Nanobody substitutions against a DUF3427 domain-containing protein

The target is a DUF3427 domain-containing protein from Phascolarctobacterium, possibly a single domain of it: FYHGFKLYGSYTRKDVCRILNWAKDESAVVYGYRVKYSTCPIFVTYKKDENISESTKYDDRFASPTIFNWQTRSRVNIDSPEVVAIEQPETLKLLFIKKSDAEGSEFYFMGEMLHKQSIGTTITGNKGEKLSIVQMFYEMKTPVEAKIYDYFEG

The starting nanobody, numbered sequentially like the target, is: QVQLVESGGGMVQPGGSLRLSCAASGFTFSKYNMSWVRRAPGKGPEWVSDITYDRGAIYYADSVKGRFTISRDNAKNTLYLQMNSLKPEDTALYYCVKLGGQTKNSKFSWGQGTQVTVSS

Predicted complex (target, then binder):
Amino acid sequence: FYHGFKLYGSYTRKDVCRILNWAKDESAVVYGYRVKYSTCPIFVTYKKDENISESTKYDDRFASPTIFNWQTRSRVNIDSPEVVAIEQPETLKLLFIKKSDAEGSEFYFMGEMLHKQSIGTTITGNKGEKLSIVQMFYEMKTPVEAKIYDYFEG
Amino acid sequence: QVQLVESGGGMVQPGGSLRLSCAASGFTFSKYNMSWVRRAPGKGPEWVSDITYDRGAIYYADSVKGRFTISRDNAKNTLYLQMNSLKPEDTALYYCVKLGGQTKNSKFSWGQGTQVTVSS
Repeated sequence: FYHGFKLYGSYTRKDVCRILNWAKDESAVVYGYRVKYSTCPIFVTYKKDENISESTKYDDRFASPTIFNWQTRSRVNIDSPEVVAIEQPETLKLLFIKKSDAEGSEFYFMGEMLHKQSIGTTITGNKGEKLSIVQMFYEMKTPVEAKIYDYFEG
Repeated sequence: QVQLVESGGGMVQPGGSLRLSCAASGFTFSKYNMSWVRRAPGKGPEWVSDITYDRGAIYYADSVKGRFTISRDNAKNTLYLQMNSLKPEDTALYYCVKLGGQTKNSKFSWGQGTQVTVSS
């Protein structure tokens, strides 16, 4: 168990909030990630069947069983309070991934991530506007097991 | 102070080969996993390949598998990338990266990069 979660166990957003002892209404506002109480659960849909943006698909991905690439929501830059909070070494980063939206509401717990790098950049919005984001590189505290890694990459 | 100095970039025609080198100093090279990362013009970083400190595990991005080979010489504190069958889409600034390991306070360290240009 890592912080009340079983590695590769399946959890809904509500399950995660319950295990973290967060207020029950907080699960309704955790859409991709939330930084609170020195803890940051991060939820990723690994293959976005309905999304055609190739940059989005590749930005939330394992580069290897050890390295996870992730980006913040739009309109966030390197000075944003949520980014500063996520980067703190004491902030616990917990990764939850499902392979696609077709798998329902449960995510596999992939383990704790250690923040290693942030890069401020921009993406193009739906109306052609430039939106700030932060790309982040994490090292997995426990490298992903080969069969699990192949499941998400395959 | 960590220093990573890449070399071996240049201009080459499609189908050609280049070998990149990264001279490392300021840390115990043999204790750290290493990566090659590239940035094409106007694009974000792409992780090309990783190699563990003991060469026990090696990983490649799908876009380069079968064409690129990562290696390291721990006695010479040098990381290598052999790039064969180069394509125009391989054009990028290639960075040598020291990975941080399992320490919460460690960061990745990046070299300045070496330019690879593949064009006819």

All structures, and every gain, loss or tie in binding, are computed rather than measured.

Q102P, in the nanobody's CDR3, comes out behind the starting design in the prediction. Proline removes a polar side chain and restricts the loop backbone, but neither version has a reliable placement on the target, so contacts cannot explain the result.

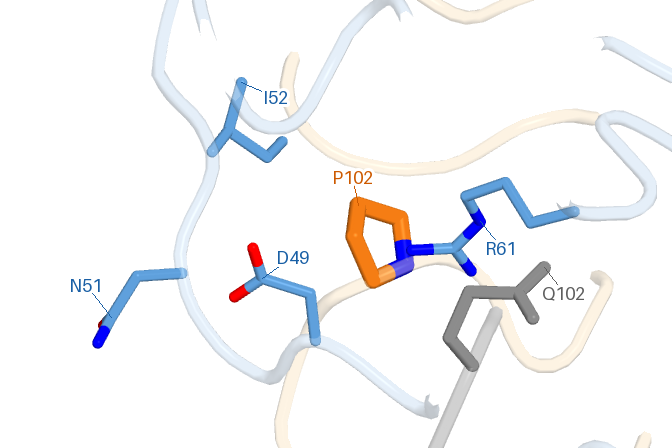
Q102P with the old binder laid onto the new pose, showing the old side chain in gray, the new one in orange and target D49, N51, I52 and R61 in blue. Only one of the repeated predictions is pictured each time, with dashes for its possible hydrogen bonds; a bond that most other predictions lack is treated as absent in the text.

S35M+G100H also falls behind the start. Both substitutions add bulk, one in CDR1 and one in CDR3. The binding position is uncertain before and after, and their effects cannot be separated.

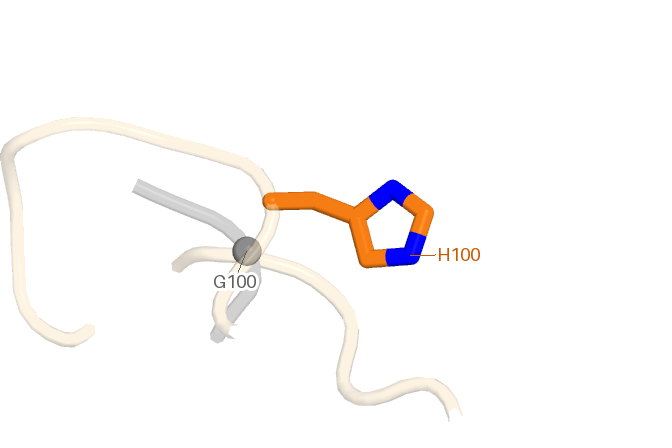
G100H with the old binder laid onto the new pose and no target residue close enough to draw.

With T103L+K107G, the prediction again puts the mutant behind. CDR3 trades a small polar residue for a hydrophobic one and loses a positive charge. There is still no dependable pose to interpret, and the starting design remains the current lead.

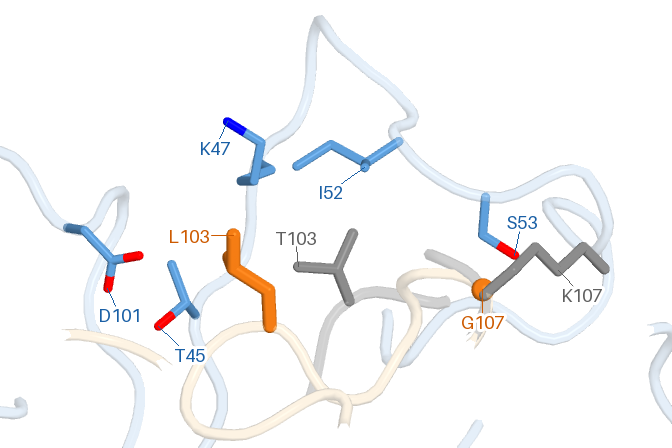
T103L+K107G with the old binder laid onto the new pose, near target T45, K47, I52, S53 and D101.

Y53K+K104P comes out ahead in the prediction and becomes the current lead. The nanobody now takes a defined position, with P104 in CDR3 resting against target P89 and L114, while K53 in CDR2 makes no consistent contact. A compact nonpolar ring plausibly suits that patch better than a charged lysine, and it may also stiffen the loop in a useful shape. The substitutions arrive together, however, so neither can take the credit alone.

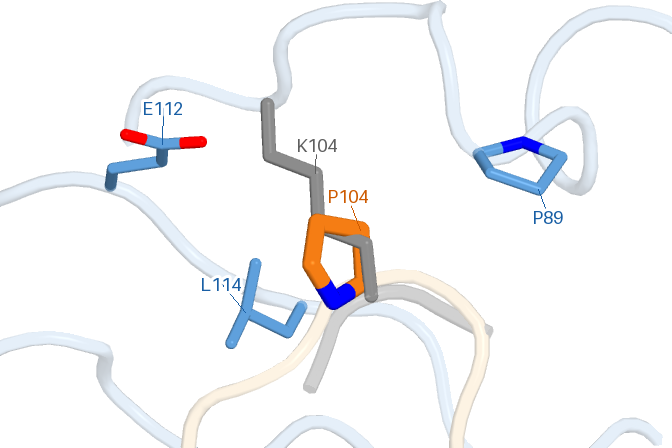
K104P beside target P89, E112 and L114.

D54E finishes about level with the current lead and is not kept. This CDR2 position has no lasting contact with the target as either acid, which fits the small effect of lengthening it. Elsewhere, framework P45 stops touching target Y58, at no evident cost.

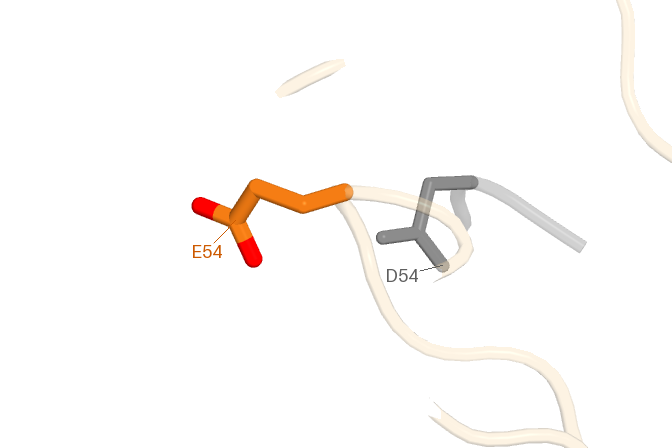
D54E, with no target residue near enough to be shown.

D50T+S106A lands far behind in the prediction. In the current lead, D50 in CDR2 hydrogen bonds to target S64, and the backbone of S106 in CDR3 bonds to target K116. The mutant can no longer be placed reliably. Threonine may fail to reproduce the carboxylate's bond, although losing the serine hydroxyl could also unsettle CDR3.

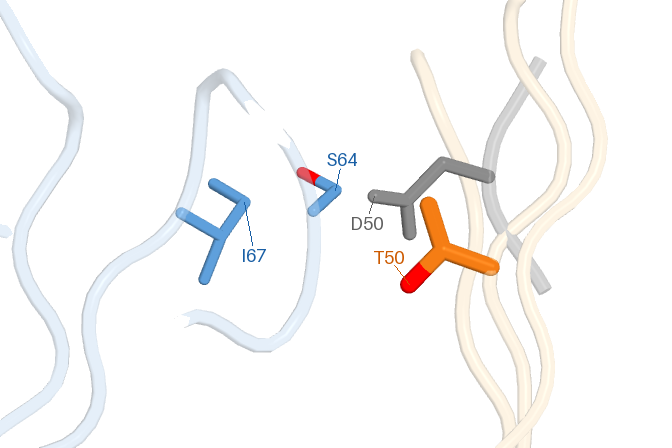
D50T beside target S64 and I67.

The prediction places K107R+F108M far behind as well. Before the change, the nanobody's K107 hydrogen bonds to the backbone and side chain of target H115 and lies against K116. Its neighbor F108 pairs backbone to backbone with target K116 and packs against K116, F137 and E139. The mutant has no convincing pose. Although charge and hydrophobicity are conserved, this strand surface may depend on the shape of lysine, of the flat ring, or of both.

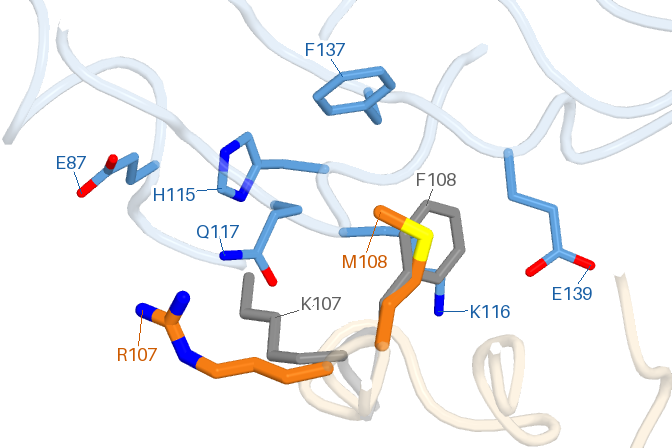
K107R+F108M with target E87, H115, K116, Q117, F137 and E139.

G100Y+S106Y trails the current lead by a wide margin. Both original CDR3 residues bond through their backbones, G100 to target E139 and S106 to target K116, and with tyrosines in their place the binding position becomes uncertain. Large rings probably do not fit where the main chain runs so close to the target.

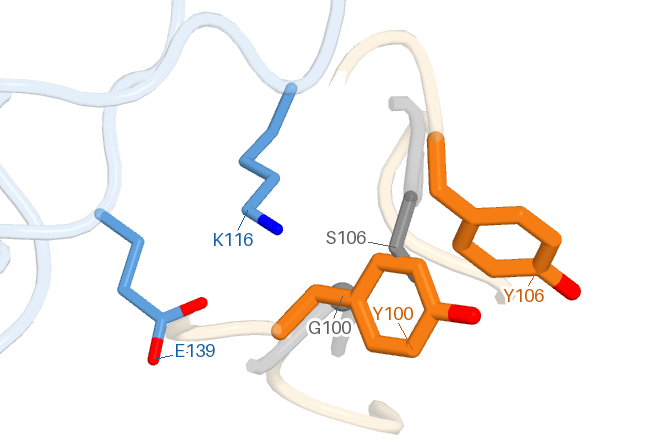
G100Y+S106Y near target K116 and E139.

D50A+F108Y comes out far behind in the prediction. Alanine cannot make the side-chain bond from nanobody D50 to target S64, and tyrosine adds a hydroxyl to the ring lying against target K116, F137 and E139. No reliable pose remains. The missing bond, a poorly accommodated hydroxyl, or both could be responsible.

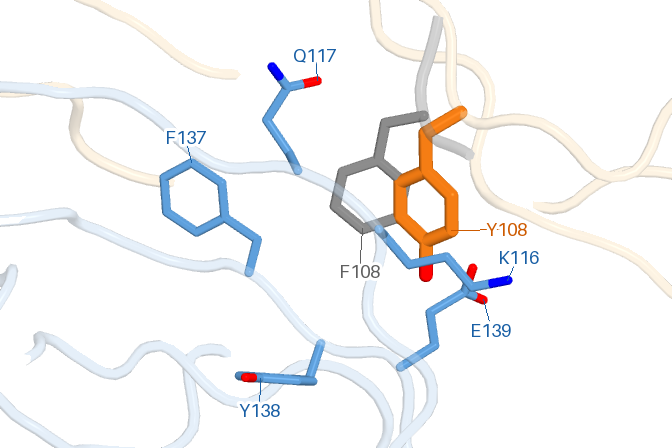
F108Y with the mutant laid onto the earlier design's pose, among target K116, Q117, F137, Y138 and E139.

For D50L+S106D, the result is again far behind the current lead. Leucine is close to aspartate in shape but offers target S64 no polar partner. An aspartate at nanobody position 106 might be expected to attract target K116, yet the mutant finds no trustworthy placement. Every replacement of D50 so far has fared badly, suggesting that the carboxylate matters, though each came with a CDR3 substitution.

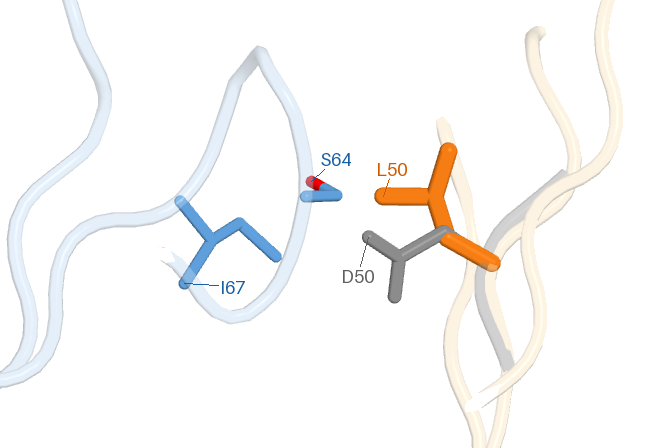
D50L with the mutant laid onto the earlier design's pose, next to target S64 and I67.

K107R+F108Y ends up far behind in the prediction. The original pair lies along target H115 and K116, with the ring reaching F137 and E139, whereas the mutant's position is unresolved. Keeping an aromatic ring at 108 is therefore not enough alongside arginine. Both substitutions have appeared in other losing pairs, but neither has been isolated.

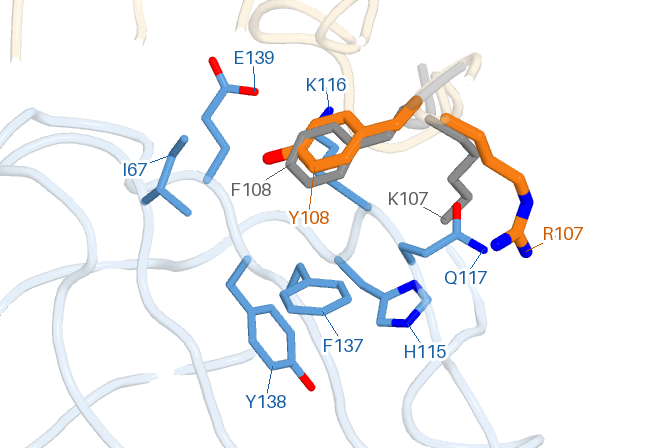
K107R+F108Y with target residues including H115, K116, F137 and E139.

Y59F+G100A falls behind the current lead. Y59 in CDR2 normally sits against target S64 and P65, and the backbone of nanobody G100 bonds to target E139. Removing a hydroxyl and adding a methyl is enough to leave the pose in doubt. All the residues tried at 100 are larger and less flexible than glycine, which may be the problem, but Y59F could contribute too.

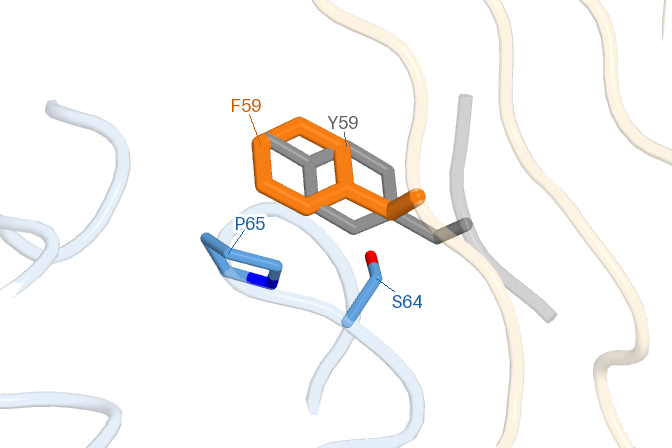
Y59F beside target S64 and P65.

G56N+T103S moves ahead in the prediction, and both substitutions are carried forward. Position 56 in CDR2 has no stable target contact before or after, and S103 keeps the backbone bond that T103 made to target K116. The differences lie nearby: nanobody Q102 gains a hydrogen bond to the backbone of target K141, while P104 loses contact with target L114. Removing threonine's methyl may let CDR3 settle differently, but the contacts at the substituted positions do not explain the gain.

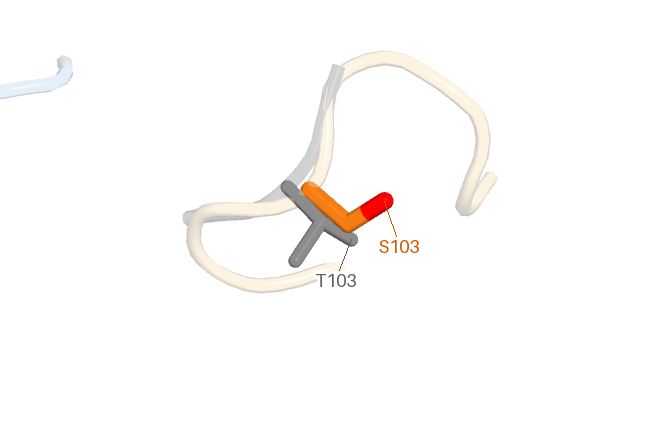
T103S, with no target residue within drawing distance.

Q102G+S106G drops far behind the new lead. Nanobody Q102 had packed against target K141 and bonded to its backbone, whereas G102 only grazes target L114. G106 retains the backbone bond to target K116, but the adjacent K107 loses its hydrogen bonds to target H115 and its packing against K116. Besides removing the glutamine's contacts, the glycines may loosen the loop enough to disengage a residue that was not changed.

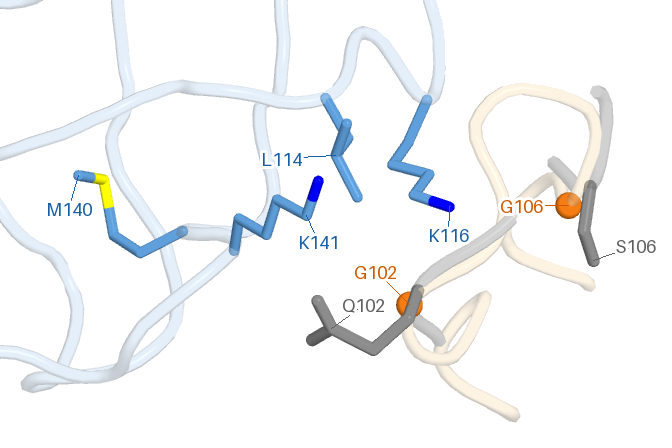
Q102G+S106G with target L114, K116, M140 and K141.

L99G comes out ahead in the prediction and joins the current lead. L99, near the start of CDR3, had rested on target I67, and the glycine merely brushes target E139. In exchange, nanobody D50 now packs against target S64 and I67, and framework P45 reaches target I119. Because this substitution is made alone, the gain belongs to it. A likely reading is that the leucine, despite its own hydrophobic contact, kept the surrounding surface from seating closely.

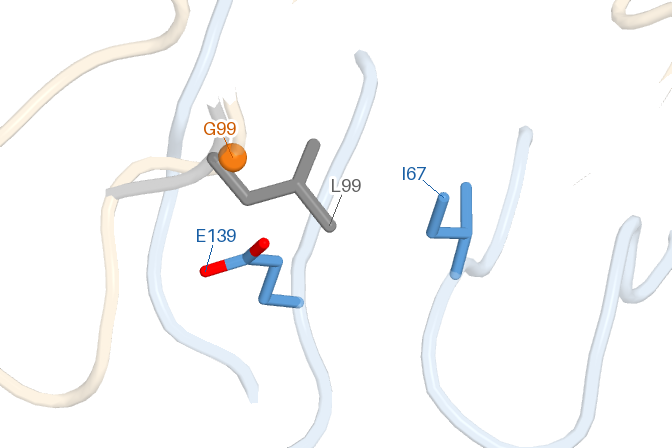
L99G near target I67 and E139.

The prediction puts N105W+F108D far behind. In the current lead, N105 touches target P89 and the F108 ring lies against target K116, F137 and E139; the mutant has no well-defined placement. Aspartate removes that ring and would bring a negative charge near target E139, a plausible penalty. Tryptophan may also be too large beside target P89.

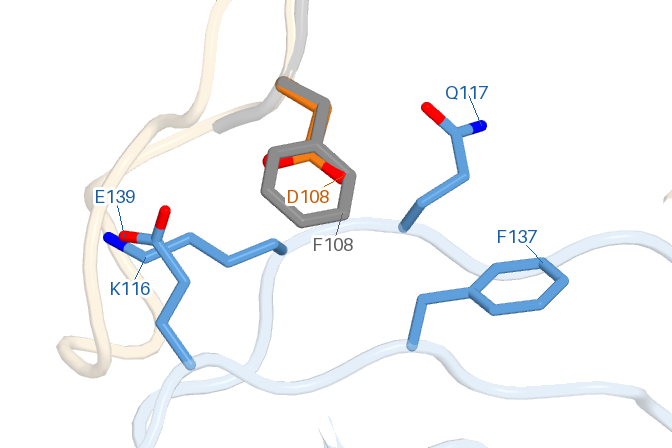
F108D with the mutant laid onto the earlier design's pose, near target K116, Q117, F137 and E139.

N105D+S106G comes out behind and is not kept. D105 touches target P89 as the asparagine did. G106 preserves the backbone bond to target K116 but loses the side-chain bond that S106 makes to it in the current lead. Elsewhere, nanobody F108 gains contact with target I67, while G44 loses its backbone bond to target Y58, D50 leaves target I67 and Q102 leaves target K141. The missing hydroxyl or a looser loop could account for this, as could the added charge.

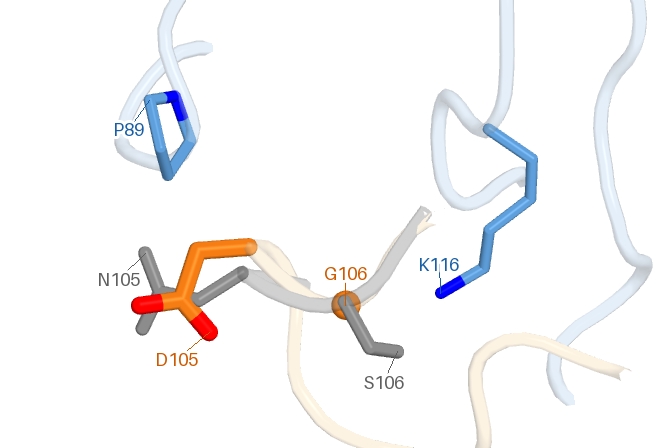
N105D+S106G beside target P89 and K116.

The best design overall carries Y53K+G56N+L99G+T103S+K104P. It comes out far ahead of the start in the prediction, with a moderately confident interface, and its sequence is: QVQLVESGGGMVQPGGSLRLSCAASGFTFSKYNMSWVRRAPGKGPEWVSDITKDRNAIYYADSVKGRFTISRDNAKNTLYLQMNSLKPEDTALYYCVKGGGQSPNSKFSWGQGTQVTVSS

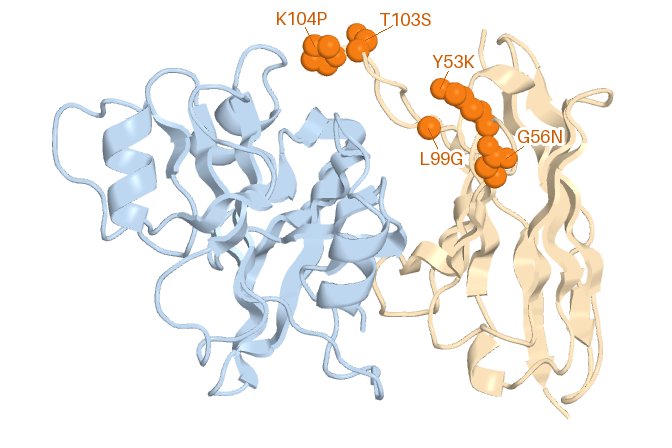
The whole final complex, with the target in pale blue, the nanobody in pale orange and the side chains that differ from the start as orange spheres.

The predictions favor a CDR3 whose backbone lies close along the target's strands. Target K116 is the center, hydrogen bonding to the main chain of nanobody G101, S103, S106 and F108, while target E139 bonds to the main chain of G100 and G101. Small residues suit this approach: glycine at 99 to 101, and serine at 103 and 106. Around them, the favored loop has glutamine at 102 against target K141, proline at 104 and asparagine at 105 against target P89, lysine at 107 bonding to target H115, and phenylalanine at 108 over target K116, F137 and E139.

Outside CDR3, the favored design keeps aspartate at 50 to bond with target S64, and tyrosine at 59 against target S64, P65 and Y149. Its framework also contributes, although these positions were never varied. W47 covers target A63, I67 and F137, P45 meets target I119 and F137, W110 bonds to target Q117, and K43 and G44 reach target E54 and Y58.

The predictions argue against bulk at nanobody positions 99, 100 and 106, glycine at 102 or 106, and replacement of D50, K107 or F108, even by similar residues. Of these preferences, only glycine over leucine at 99 rests on a single substitution; the others are inferred from paired changes and modelled contacts.